Scientist: The target is a PAS domain-containing protein from Nisaea sp., possibly one domain of a longer chain. Its sequence: MFLFWQQKSGGRKAPARNDFDVPELLPWLPHLMLSDLLHDGTDIRFRVIGTWITEQFGRDDSGKTASEINFAGRSQSILAQYNLAASEMAPVKFRGAFINYTGAEDFRIAERLVLPLSTDGETCTKLLTGIYFLDS
The starting binder is a minibinder of 75 residues: QITFSREGETDVRFVAELFDDGDEDDPLVSEARRFLRAVRRARRRGLSDAEIRRRFGPRYERLMDAFAERYRRRQ

Computed backbone of the complex, before any changes:
């Protein structure tokens, strides 16, 4: 995913929306999220959540903000991850325990790759995020 | 071969959100949003997944082909 993102940037810091080939994205889509950066990074809104991710959460939170979801009290930590990618204008990778909305204990470690998107090459307005489990 | 499903609805939402930057009229994004509204209305009226697939499948394929064609024209 990082090499794909870097290739699409074409020497820019971040890719634009039109740099993506839709058929190439579709096989990855179950593991992808697309989000809007809101209010100068005080919140994010999840516009699209891939079907593999919604299956792991047990619900589809598309359309909700990170604050509305709350992430079992971890929304600020989650926001910090997205804000880091946006401020750096670079891919950022995070690893940690998967947050399970169903309330069951979840010992699986997930890796999250957050990719900033920019129309003008200077500001991040959207984020493309991939999630996968390690050691599964 | 791509078969329209719940995943196909997510595919259309993804491309519509990806190409919508809020500043420009985009007829393909507009068509994708109209497609999503129509599918949502059909689900609210109680149409089954099979009925939705039959009714909306050809339109889904034309939309996804149109987005793929847009990328190739930029090359």
How does it sit?

Colleague: Mostly through its first helix. There, the binder's F14 reaches the target's L25, L29, L34, V48 and L128, a greasy patch shared by a helix and neighboring strands. The binder's D11 lies against L26 and L29, R13 against V48, and E17 against R47 and V48. Further along, F19 meets the target's R17, N18 and V22, and D21, in the loop after the helix, forms a salt bridge with R17. The binder's third helix adds M64 on L26, A68 on P23, and Y71, which hydrogen-bonds to K8. No binder discussed here has been made or tested: structures and outcomes alike are computed, and every effect on binding is a prediction.

Scientist: Then determine whether predicted binding rises after R13Q/F14I/R45Q.

Colleague: No, it is predicted to fall, so the starting design remains the reference. F14 gives up an aromatic ring for a smaller side chain, and R13 gives up its charge beside V48. The model places none of the three new side chains reliably, and R45, on helix 2, had no steady contact to begin with. Less greasy surface at position 14 may contribute, but the three mutations can't be separated here.

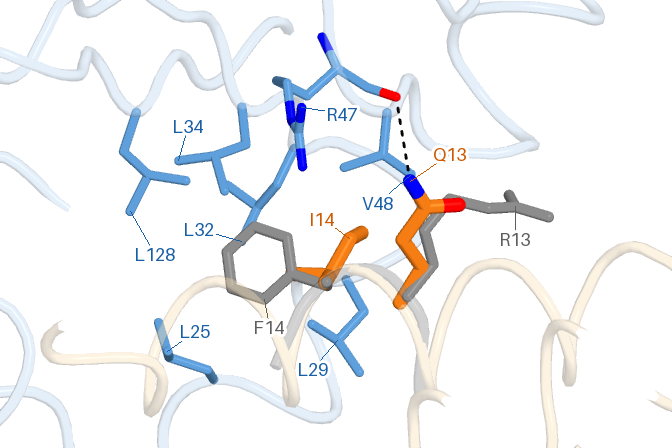
Close-up of F14I and R13Q, with old side chains gray, new ones orange and target residues, including L29, L34, V48 and L128, blue. Dashes in these pictures mark polar contacts in a single prediction; only those that persist from model to model count as bonds in the text.

Scientist: With respect to the target, is the S5A variant predicted to bind more tightly than the reference?

Colleague: Yes, tighter binding is predicted, and S5A becomes the reference. S5 sits near the start of helix 1 without a steady target contact. A5 only grazes the target's T51, which is little to explain a gain. Alanine is apolar and favors helices, so a steadier helix is one possible reason.

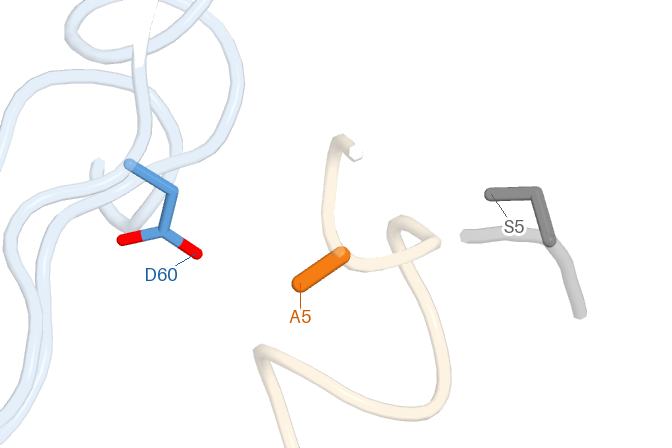
Close-up of S5A, with the old binder laid onto the new pose and the target's D60 drawn.

Scientist: Consider E7D/D11V/R13H. Is it predicted to raise, lower or preserve binding?

Colleague: Lower it, by a large margin, so S5A stays the reference. All three residues are on helix 1. In the reference, E7 lightly touches T51, D11 rests on L26 and L29, and R13 covers V48 and hydrogen-bonds to the target's S62. None of the replacements has a trustworthy position. Losing R13's long, charged side chain may cost the S62 bond, but that is only one of three changes.

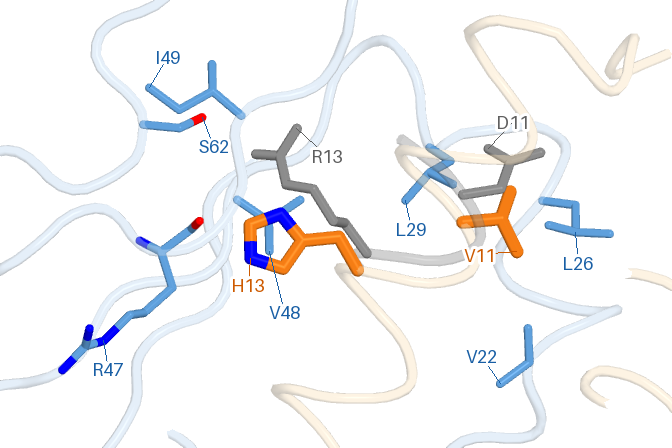
Close-up of D11V and R13H, with the target's L26, L29, V48 and S62 among the residues drawn.

Scientist: With E17D, is predicted binding to the target tightened or loosened?

Colleague: Loosened, by the look of the prediction, and the reference doesn't change. E17 lies on helix 1 against the target's R47 and V48. Aspartate keeps the negative charge but is shorter, so it may reach those residues less well in this pose. The model can't settle where D17 goes, so its new contacts are unknown.

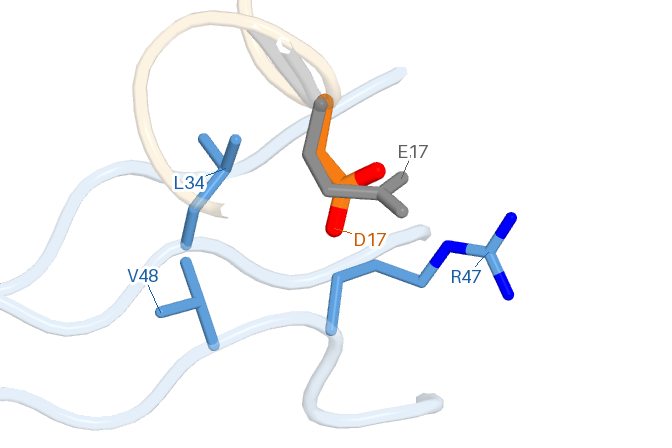
Close-up of E17D, with the target's L34, R47 and V48 drawn.

Scientist: Where would the F35Y variant stand relative to the reference in predicted binding?

Colleague: Level with it, so the reference is kept. F35 is on helix 2 and has no steady contact with the target, and neither does Y35. The added hydroxyl therefore has no evident target partner to help or offend, which fits a flat prediction.

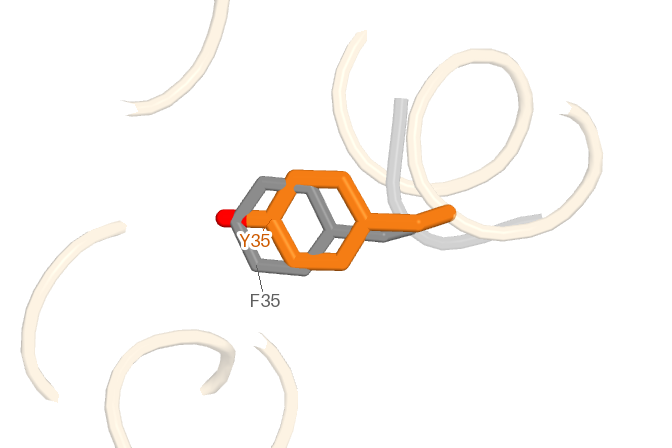
Close-up of F35Y, where no target residue is close enough to be drawn.

Scientist: What would you expect D11N/F14I/E17D to do to the strength of binding, if anything?

Colleague: Probably strengthen it, according to the prediction, and this variant becomes the reference. The binder shifts on the target. N11 keeps L29 but leaves L26, while I14 keeps L29 and V48 but gives up L32, L34 and L128. D17 now forms a salt bridge with R47. Elsewhere, the binder's V15 moves from V22 to L29, and Y71 gains V22.

Scientist: But E17D alone was predicted to hurt.

Colleague: Yes, so its effect seems to depend on its surroundings. In the shifted pose the shorter acid does reach R47, and those opposite charges may help. The gain still belongs to the set, not to any one mutation.

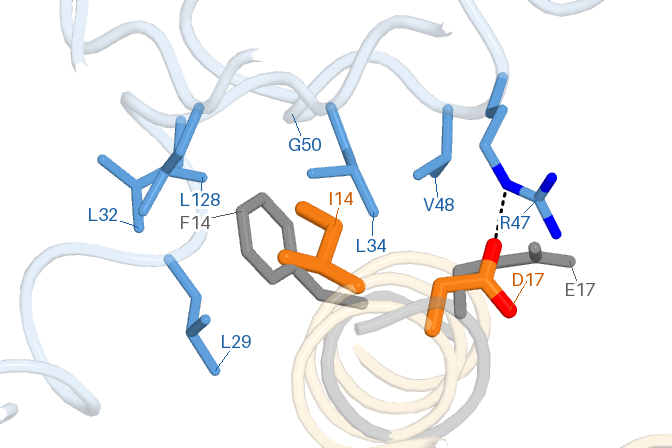
Close-up of F14I and E17D, with the target's L29, R47 and V48 among the residues drawn.

Scientist: Determine whether predicted binding rises after F67Y.

Colleague: No, it falls sharply in the prediction, and the D11N/F14I/E17D variant remains the reference. F67 is on helix 3 and only brushes the target's V22. Tyrosine keeps the ring and adds a polar hydroxyl, yet Y67 has no dependable position. So light a contact doesn't explain so large a loss.

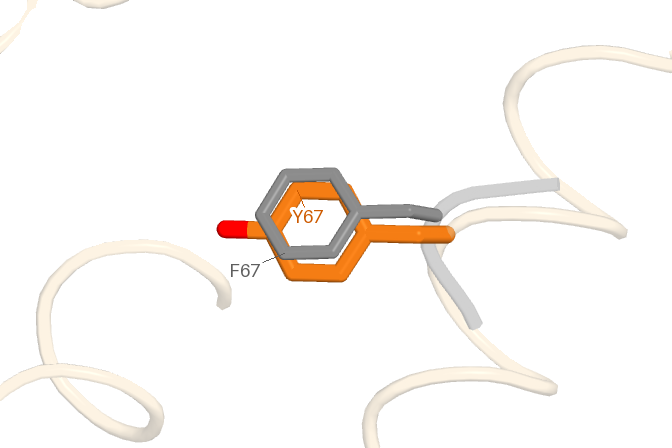
Close-up of F67Y laid onto the earlier design's pose, with no target residue close enough to be drawn.

Scientist: Is the I14Q/F67M/A68T variant predicted to bind the target more tightly than the reference?

Colleague: No, binding is predicted to be far weaker, and the reference holds. I14 sits on L29 and V48, while F67 and A68, on helix 3, make light contacts around V22, P23 and L26. The new side chains can't be placed with any confidence. Glutamine is polar and I14's neighbors are greasy, so that swap may hurt, but F67 changes too and the variant can't divide the blame.

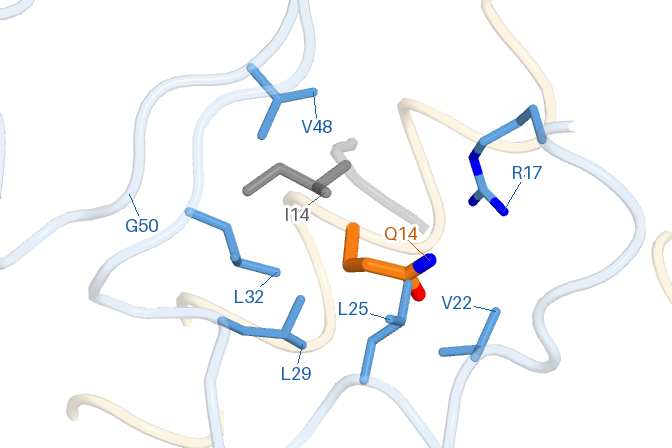
Close-up of I14Q, with the target's V22, L29 and V48 among the residues drawn.

Scientist: Consider L18M. Is it predicted to raise, lower or preserve binding?

Colleague: Lower it, and by a lot, so the reference is unchanged. L18, on helix 1, lies against the target's F20 and L128. M18 keeps both and adds L25, so its own contacts don't account for the loss. The one warning sign is the binder's R33, now close to the target's R47. Two positive charges repel, though that alone hardly seems enough.

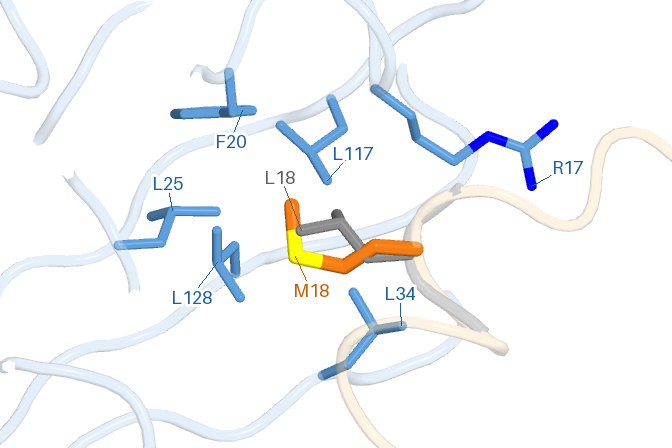
Close-up of L18M, with the target's F20, L25 and L128 among the residues drawn.

Scientist: With I2T/F67H/R72M, is predicted binding tightened or loosened?

Colleague: Loosened, and severely, in the prediction; the reference stays put. I2, in the loop before helix 1, rests on T51, F67 skims V22, and R72, near the far end of the chain, skims P23. All three replacements lack a reliable position. Threonine is smaller and more polar than isoleucine, which may weaken the hold on T51, but nothing here isolates it.

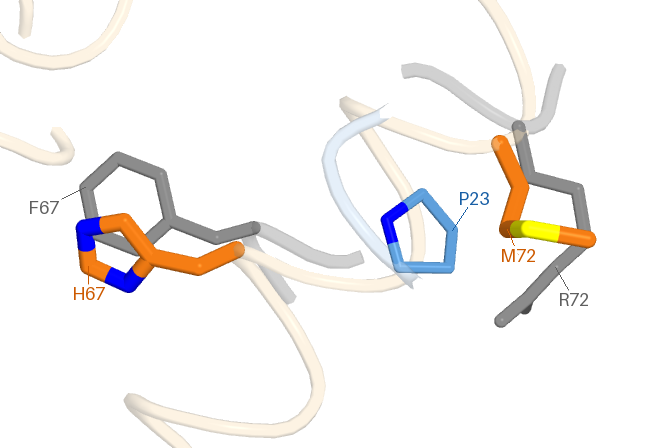
Close-up of R72M and F67H laid onto the earlier design's pose, with the target's P23 drawn.

Scientist: And F19L: where would that variant stand in predicted binding?

Colleague: Far behind the reference, which is retained. F19, near the end of helix 1, covers the target's R17 and V22. Leucine is still greasy but has no aromatic ring, and the model gives L19 no settled place. The likely reason is that the broader ring suits this mix of a charged and a greasy neighbor better.

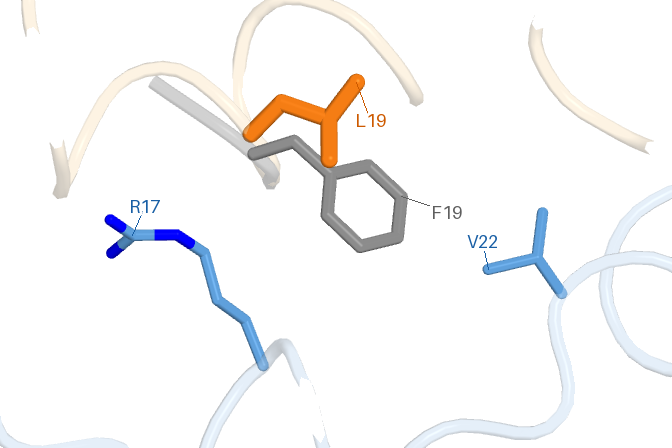
Close-up of F19L laid onto the earlier design's pose, with the target's R17 and V22 drawn.

Scientist: What would you expect R13Q, on its own this time, to do to binding?

Colleague: Probably strengthen it, on the prediction, and R13Q joins the reference. Q13 keeps the contact with V48 without carrying a charge, which may suit that greasy neighbor better. The backbone of the binder's D20 also gains a hydrogen bond to the target's K126. The earlier losing set with R13Q had a different background, so it doesn't contradict this.

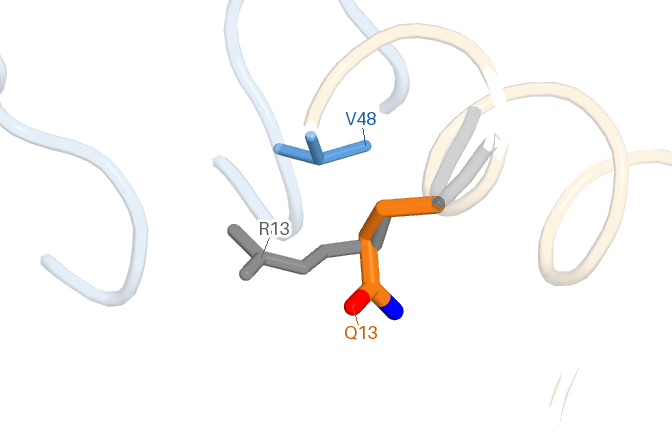
Close-up of R13Q, with the target's V48 drawn.

Scientist: Determine whether predicted binding rises after R6Y.

Colleague: No, a steep fall is predicted, and R13Q remains in the reference without R6Y. R6 is on helix 1 and touches T51 only lightly. Tyrosine removes the positive charge and brings a bulky ring, but Y6 can't be positioned reliably. The contacts don't explain the size of the drop.

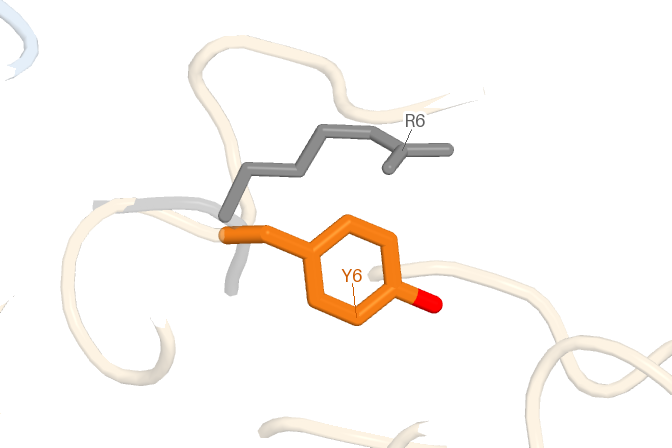
Close-up of R6Y laid onto the earlier design's pose, with no target residue close enough to be drawn.

Scientist: Is the T10V variant predicted to bind more tightly than the reference?

Colleague: No, predicted binding is essentially unchanged, so T10 stays in the reference. On helix 1, both T10 and V10 lie against the target's G50 and T51. The two side chains are similar in size, which may be why the swap matters so little. The binder's R6 gains a salt bridge with D60 and D21 settles on R17, yet neither lifts the prediction.

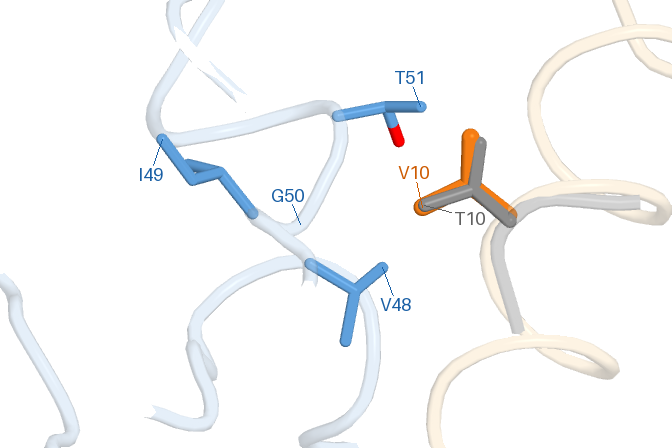
Close-up of T10V, with the target's V48, I49, G50 and T51 drawn.

Scientist: Consider V15L/D21E/D23Q. Is binding predicted to rise, fall or hold?

Colleague: Rise, and the variant becomes the reference. L15, on helix 1, keeps L29 and adds L26. In the following loop, D21 had only grazed R17 and T119, while E21 sits firmly against both. Q23, like D23, has no steady contact. A longer greasy side chain and a longer acid may each help, but the credit is shared. The D20 backbone bond to K126 disappears, so it doesn't seem essential.

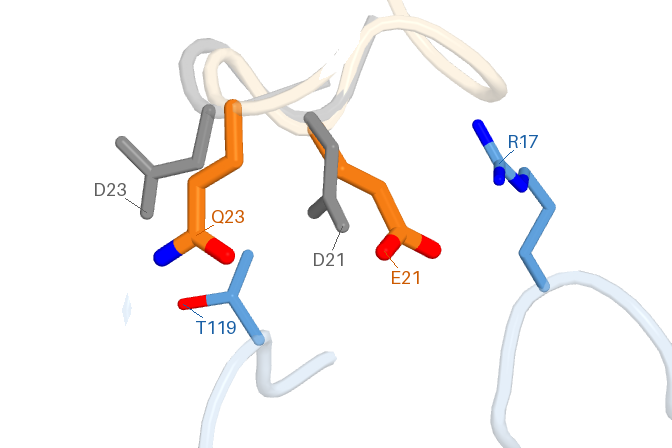
Close-up of D21E and D23Q, with the target's R17 and T119 drawn.

Scientist: With F19L in this newer background, is predicted binding tightened or loosened?

Colleague: Loosened again, and heavily, so F19 stays. It still covers the target's R17 and V22, and L19 again has no dependable position. The same inference holds: leucine probably can't replace the ring's coverage, even with the improved neighbors.

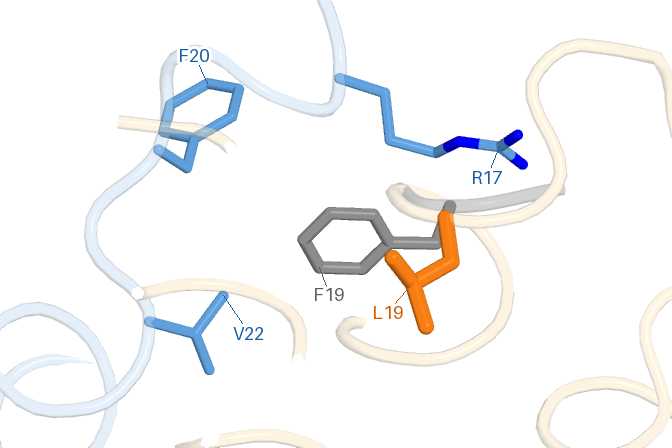
Close-up of F19L laid onto the earlier design's pose, with the target's R17, F20 and V22 drawn.

Scientist: Where would T10V/F19L/R45Q stand relative to the reference?

Colleague: Far behind in predicted binding, so the reference is kept. V10 holds G50 and T51 as T10 does, and position 45 has no steady contact either way. L19, placed this time, leaves R17 and V22 and merely grazes N18. The binder's A68 and R72 also lose P23. The smaller side chain at 19 is the likeliest culprit, given its two solo losses, though this set doesn't prove it.

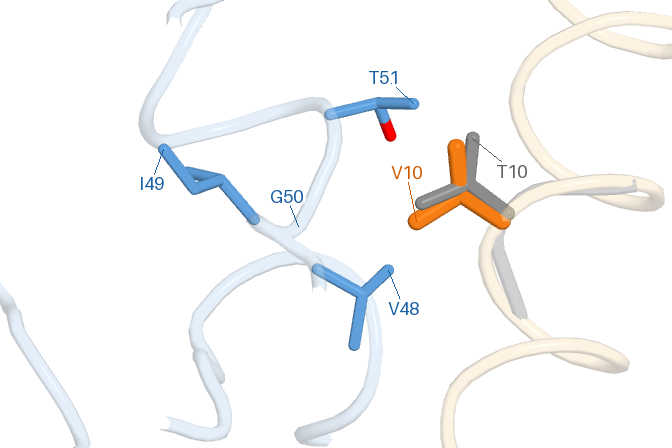
Close-up of T10V, with the target's V48, I49, G50 and T51 drawn.

Scientist: Which design is the overall best, then?

Colleague: The V15L/D21E/D23Q variant, which also carries S5A, D11N, R13Q, F14I and E17D. It is predicted to bind far better than the starting design, with a confidently modelled interface. Its sequence: QITFAREGETNVQILADLFDEGQEDDPLVSEARRFLRAVRRARRRGLSDAEIRRRFGPRYERLMDAFAERYRRRQ

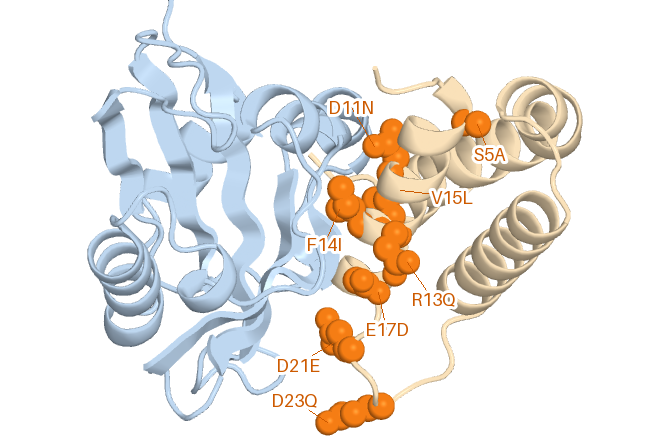
The whole complex, target pale blue and binder pale orange, with side chains that differ from the start as orange spheres.

Scientist: What does this target want from a binder?

Colleague: The predictions favor a greasy face on helix 1, flanked by acids. Leucine at 15 and isoleucine at 14 cover the target's L26, L29, L32 and V48, though both arrived in sets. Isoleucine at 14 also appears in a losing set, so it depends on its neighbors. At 18, leucine is favored over methionine against F20 and L128. At 19, phenylalanine is the clearest requirement, lying over R17 and V22.

Scientist: And the polar positions?

Colleague: Uncharged glutamine at 13 is favored beside V48 once the pose has shifted. An acid suits 17, facing R47, but aspartate helps only alongside D11N and F14I. Glutamate at 21 fits R17 and T119, with its share of the gain unproven.

Scientist: What should be avoided?

Colleague: Replacing F19 with leucine, first of all. F67 and R6 are also best left alone: F67Y and R6Y are each predicted to be very costly, for reasons the contacts don't reveal. Positions 10 and 35 tolerate the single swaps seen here. The binder's R73 still sits near the target's K8, and those like charges are a remaining weak spot in the model.